# Mutating a minibinder against UPF0102 protein HGP29_04905

The target is UPF0102 protein HGP29_04905 from Flammeovirga.

Target sequence: MTSTKTKKQELGVKGEALAIDYLKAKGYEILTQNYRSGRNEIDIICRHLKFLIFIEVKTRSDLLFGTPEEQVTEKQMDNITEAAIDYMDTQDWSFIVRYDIVSVIINSTGNHIQHFEDAF

Starting binder: DEIDEIIKKRLKLLFRYLRKNKVKSYDDLPERVRRFHQRLQKLMDSVEISDEFFRYLESLAEKYSPDSDSRFYLEMSDGKKVSLEFRAKQ

Here is the predicted structure of the unmutated complex.
Amino acid sequence: MTSTKTKKQELGVKGEALAIDYLKAKGYEILTQNYRSGRNEIDIICRHLKFLIFIEVKTRSDLLFGTPEEQVTEKQMDNITEAAIDYMDTQDWSFIVRYDIVSVIINSTGNHIQHFEDAF
Amino acid sequence: DEIDEIIKKRLKLLFRYLRKNKVKSYDDLPERVRRFHQRLQKLMDSVEISDEFFRYLESLAEKYSPDSDSRFYLEMSDGKKVSLEFRAKQ
């Protein structure tokens, strides 16, 4: 039996689902979700136009500690880097690589989604 | 242009990896990272790199270089071929 998910885990799952729907609506092709390489993970990998895009989804229920995009640390960026190198080992190199942040705020007034292209 | 962007983004990725892992020698790289470097080098060998773009790539190398005894260097040879080197500071 799996353990009961925490409130934080449930929020993250919902945020990722909203990000996927948002990206699809913008015409992005979702390639992989929750790609793992060792201890590193990339939330979403997608293609759009000439880009191969690695996406970090940041979800919050409030803005107490700043906006969700401000929560991406240099360590998280470095971890995404290693997983991206692993992913690209078998990929065609005709695409321009891009790193994006999708900011999702879920609160009583609804869902607020902001997409920061080429964030790092 | 598009090729410059491909080179720039991949080189930045490699530099971040080298810095994070405190790499001192290319001989110590995991196989997948060696392949990544080799593919990037082949791409750079296939095009002429302008002096302006080379200077930009040098600024990236300096930004991401590990401190202390060594750093990343980019070298340009005849025909504007560029290679990534890992040497003691000069």

All structures and binding outcomes here are computed predictions, not measurements.

## Round 1

The predicted grip of the K9->S variant neither tightens nor loosens. This helix 1 position trades a salt bridge with target D118 for contact with target V97, including a hydrogen bond to its backbone. The exchange appears even, and the starting design remains the current lead.

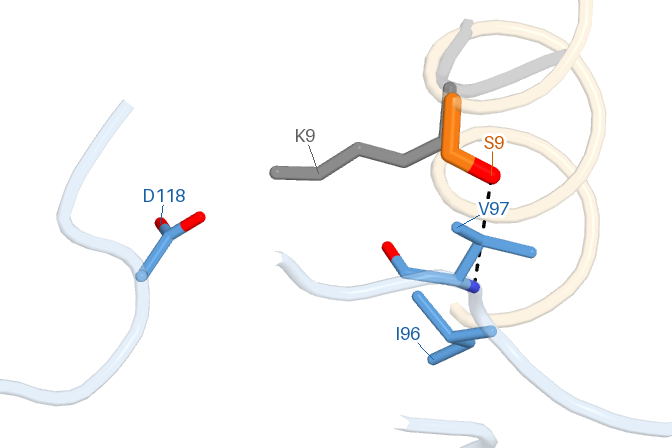
K9->S near target I96, V97 and D118, with the old side chain gray, the new one orange and target residues blue. Each close-up shows one of several predicted models, with close polar atoms joined by dashes; the discussion ignores those that don't recur across predictions.

## Round 2

K9->R + R19->M + F36->Y + R39->Q worsens predicted affinity and is dropped. Binder R9 keeps the bridge to target D118 and adds contacts, but M19 loses the bridge to target E74. In helix 2, Y36 loses target M88, while Q39 hydrogen-bonds to target W93 and gives up the backbone of M88, D89 and Q91. The losses may outweigh the gains.

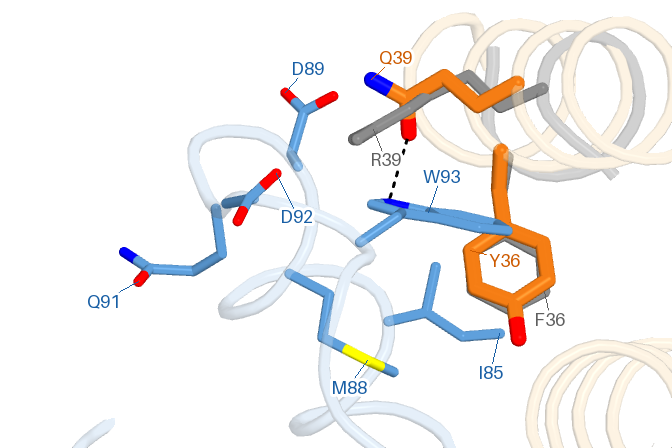
R39->Q and F36->Y near target I85, M88, D89, Q91 and W93.

## Round 3

With E48->K, modelled binding about equals that of the current lead, which stays. Neither side chain at this binder loop position holds a contact with the target, probably why reversing the charge matters little.

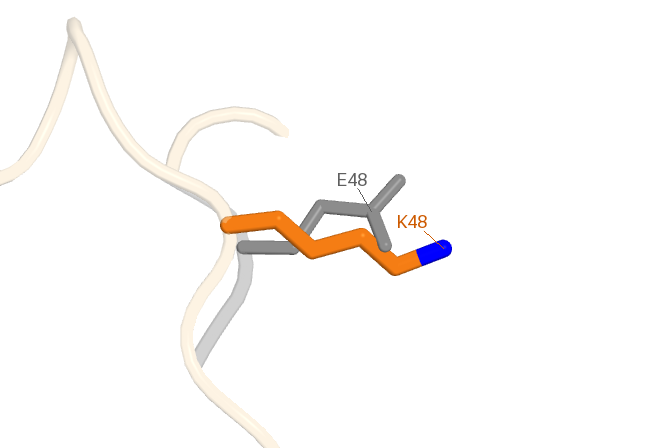
E48->K, with no target residue close enough to draw.

## Round 4

The predicted grip of I6->F + R10->E + L13->I + R16->P loosens sharply, and the set is discarded. The variant cannot be placed reliably, so explanations are tentative. Proline could disrupt helix 1, and it cannot replace R16's salt bridges to target E74 and D78. Binder E10 also brings negative charge toward an acidic surface.

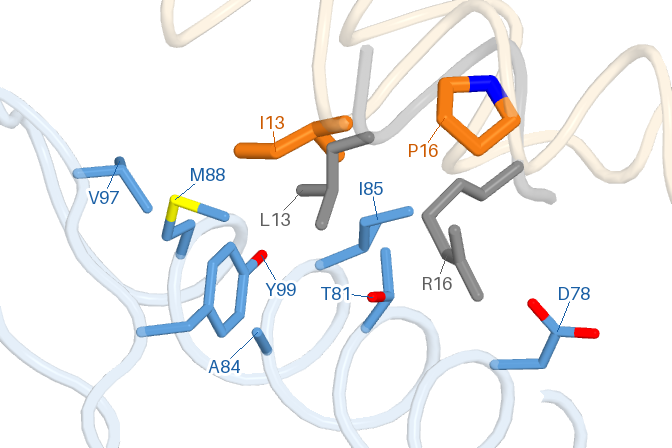
L13->I and R16->P near target D78, T81, I85, M88 and Y99.

## Round 5

Computed affinity falls steeply with E5->F + R16->F + R35->F + R39->M, which is also discarded. No dependable binding arrangement emerges. In the current lead, these arginines bridge to target E74, D78 and D89 and hydrogen-bond to the target backbone, jobs that hydrophobic side chains cannot take over.

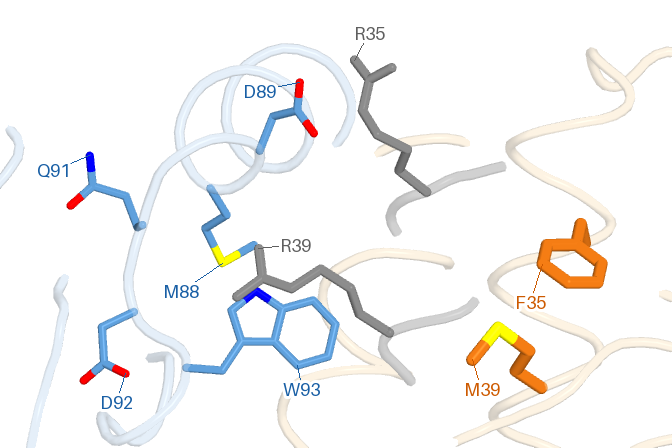
R39->M and R35->F, laid onto the earlier design's pose, near target M88, D89, Q91 and W93.

## Round 6

With E2->Q, predicted binding matches the current lead. Near the start of helix 1, glutamine still rests against target K50 and I96 and adds a hydrogen bond to the backbone of target S94. The extra bond brings no evident benefit, and E2 stays.

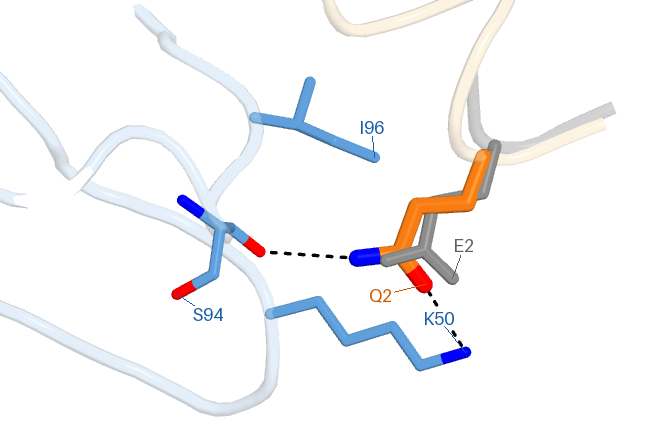
E2->Q near target K50, S94 and I96.

## Round 7

The modelled grip of the R35->T variant loosens. Arginine reaches from helix 2 to form a salt bridge with target D89, which the short, neutral threonine only grazes. Binder L13 also loses contact with target I85. This lone mutation suggests that the bridge matters, and R35 stays.

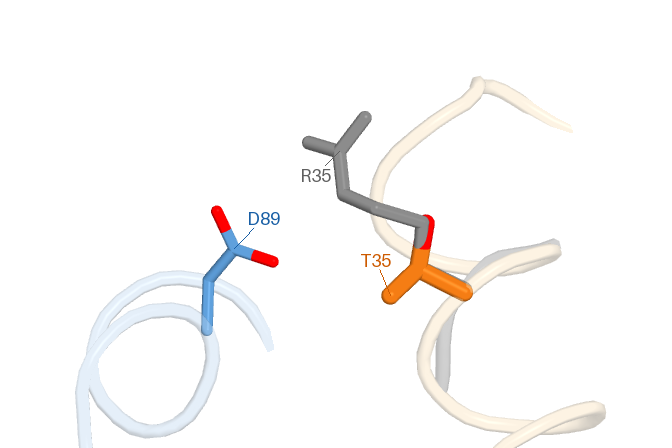
R35->T beside target D89.

## Round 8

R10->E + Y17->M + R35->K + R39->F greatly worsens predicted affinity and is rejected. The variant's position on the target is uncertain. Lysine preserves the charge at binder position 35, so a likelier cost is losing the hydrogen bonds from R10 and R39 to the target backbone, though neither change is isolated.

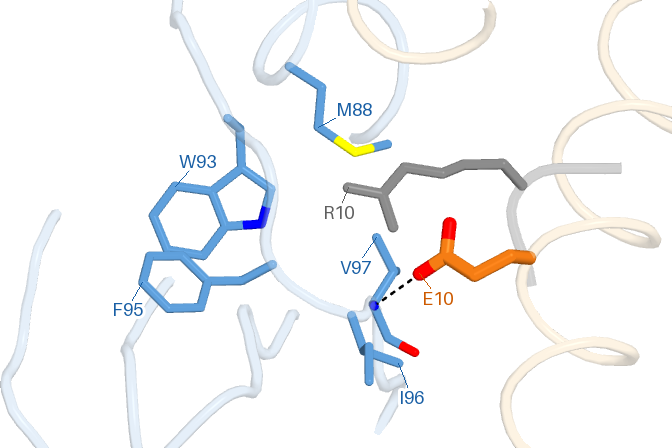
R10->E near target M88, W93, F95, I96 and V97.

## Round 9

With R32->F, predicted binding comes out stronger, and this variant becomes the current lead. The helix 2 position gives up a salt bridge with target D86, but the ring lies against target E82, I85 and D86. Covering hydrophobic I85 and the carbon portions of its acidic neighbours plausibly pays better than an exposed charge pair.

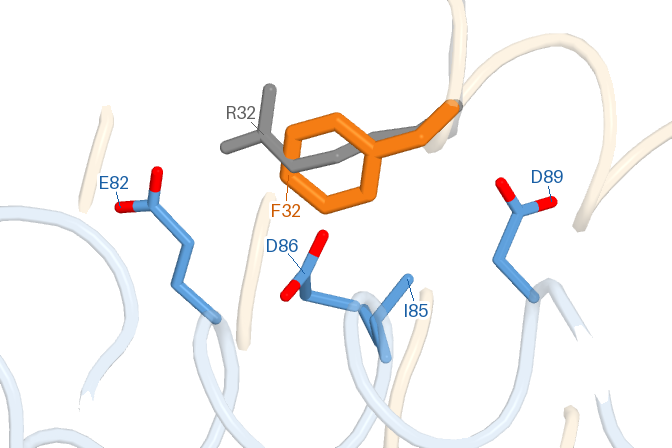
R32->F near target E82, I85, D86 and D89.

## Round 10

The computed grip of E2->V + I6->M + K9->I + F32->L loosens, so the current lead stands. Binder V2 still touches target I96, but M6 only skims the stretch from W93 to I96. Binder I9 trades target D118 for V97, and L32 shifts from target E82 toward D89. Poorer packing at positions 6 or 32 could be responsible.

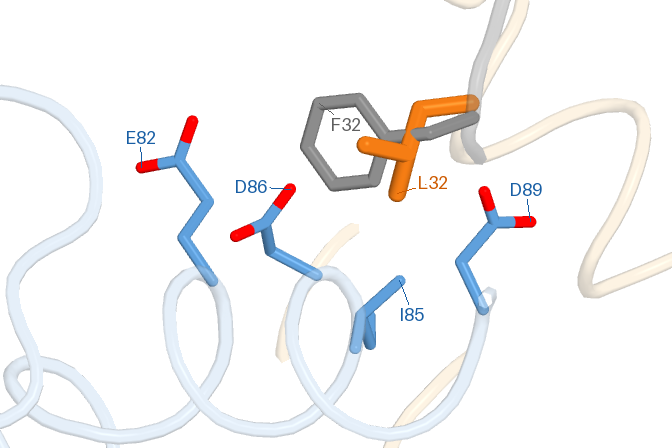
F32->L near target E82, I85, D86 and D89.

## Round 11

Predicted affinity drops heavily with E2->M + R10->Q + R16->Y + L40->A, and none is kept. The model finds no trustworthy placement. Binder Y16 lacks the charge to pair with target E74 and D78, while the shorter Q10 and A40 may leave target W93 less covered.

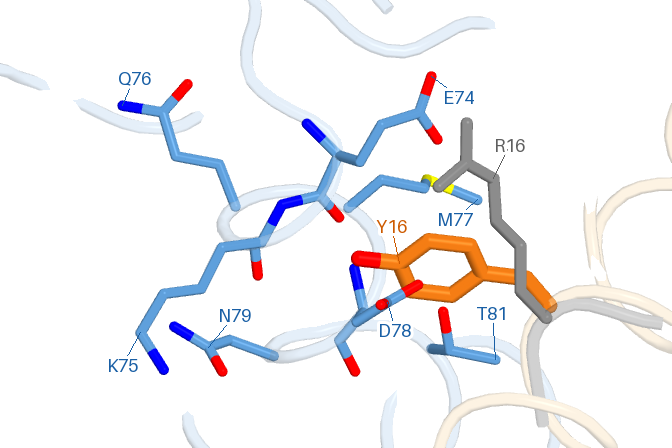
R16->Y, laid onto the earlier design's pose, near target E74, M77, D78 and T81.

## Round 12

With K8->Y, modelled binding is about level with the current lead, which is unchanged. Position 8 belongs to helix 1, like many contact residues, yet neither lysine nor tyrosine there consistently engages the target.

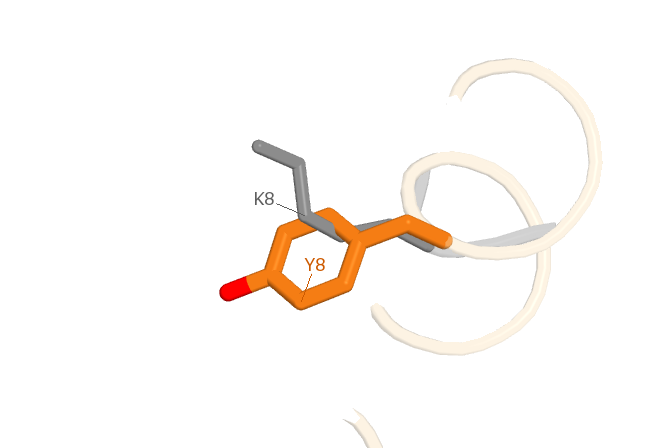
K8->Y, with no target residue within drawing range.

## Round 13

The predicted grip of K8->Y + R19->H + K20->R + N21->K tightens, and the whole set enters the current lead. Binder Y8 stays clear of the target, and H19 gives up bridges to target E74 and D78. In the following loop, R20 forms a salt bridge with target D78, where lysine had touched the residue and bonded to its backbone. Binder K21 bridges to target E82, which asparagine did not engage.

Elsewhere, binder L13 gains target M88, and R39 loses its bond to the target's D89 backbone. Better-placed positive charge may explain the gain, but no mutation can claim it alone.

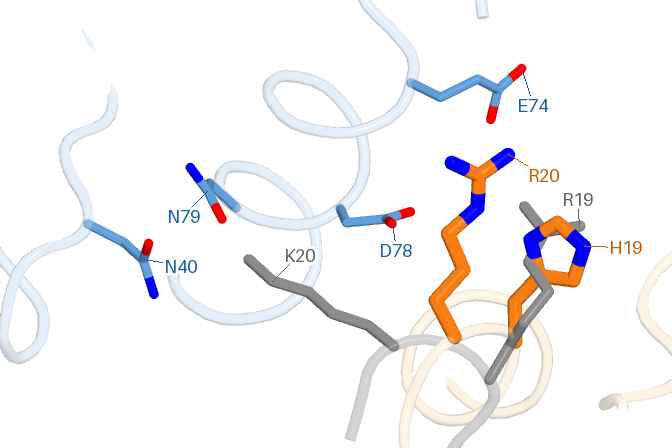
K20->R and R19->H near target N40, E74, D78 and N79.

## Round 14

E2->T + E5->Y + R35->L + F36->M makes computed affinity much worse and is set aside. The predicted complex is too uncertain to read contacts from. The mutations remove the charges that pair binder E5 with target K50 and binder R35 with target D89, along with the ring covering target I85, M88 and W93. Any of these could contribute.

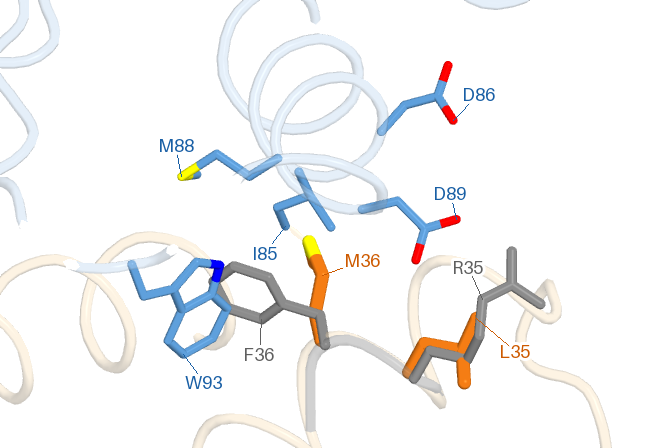
F36->M and R35->L, laid onto the earlier design's pose, near target I85, M88, D89 and W93.

## Round 15

With I6->F + K9->F + R10->G + L43->Q, predicted binding is far weaker, and the current lead stays. Binder F9 spreads over target F51, I96, R98 and D118, while K12 takes over the D118 bridge. However, F6 keeps only target I96, G10 loses W93 and the F95 backbone bond, and Q43 loses a faint touch on W93. Glycine may also destabilize helix 1. The new contacts apparently cannot compensate.

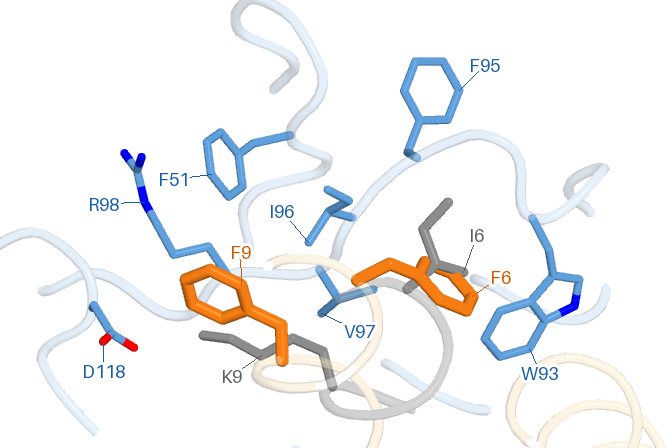
K9->F and I6->F near target F51, F95, I96, R98 and D118.

## Round 16

The modelled grip of the R20->K variant neither tightens nor loosens, so R20 stays. Lysine at this loop position makes no lasting contact, meaning the bridge to target D78 is lost at little cost. This points to N21->K or R19->H as likelier sources of the round 13 gain.

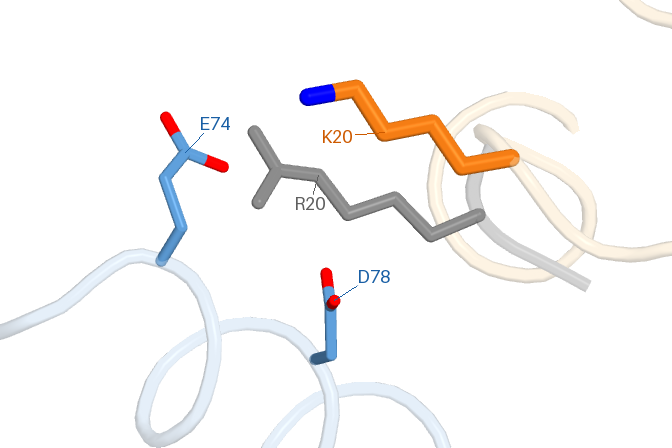
R20->K near target E74 and D78.

## What this target wants from a binder

The best design comes from round 13 and carries K8->Y + R19->H + K20->R + N21->K + R32->F. It is predicted, with a confident interface, to bind better than the start.

Final binder: DEIDEIIYKRLKLLFRYLHRKKVKSYDDLPEFVRRFHQRLQKLMDSVEISDEFFRYLESLAEKYSPDSDSRFYLEMSDGKKVSLEFRAKQ

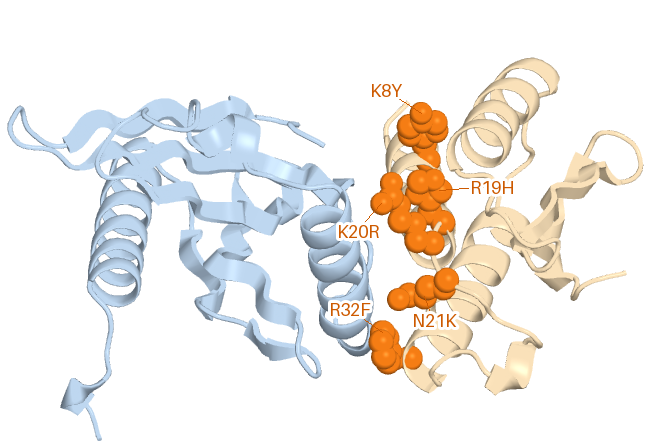
The final complex, with the target pale blue, the binder pale orange and side chains that differ from the start as orange spheres.

The predictions favor a hydrophobic centre. Binder L13, Y17, F32, F36 and L40 cover target T81, I85, M88, W93 and Y99, while I6 lies against F95 and I96. The clearest single gain comes from an aromatic ring at binder position 32.

Around that centre, they favor long, positive side chains: binder R16 for target E74 and D78, K21 for E82, and R35 for D89. Binder R10 and R39 both flank target W93 and bond to the target backbone. Of these positions, only 35 is tested alone, but every set that replaces R10, R16 or R39 fares worse.

Binder positions 2, 8, 9, 20 and 48 tolerate the single mutations tried. The predictions argue against a short, neutral residue at 35, against stripping several interface arginines together and, more tentatively, against proline or glycine within helix 1.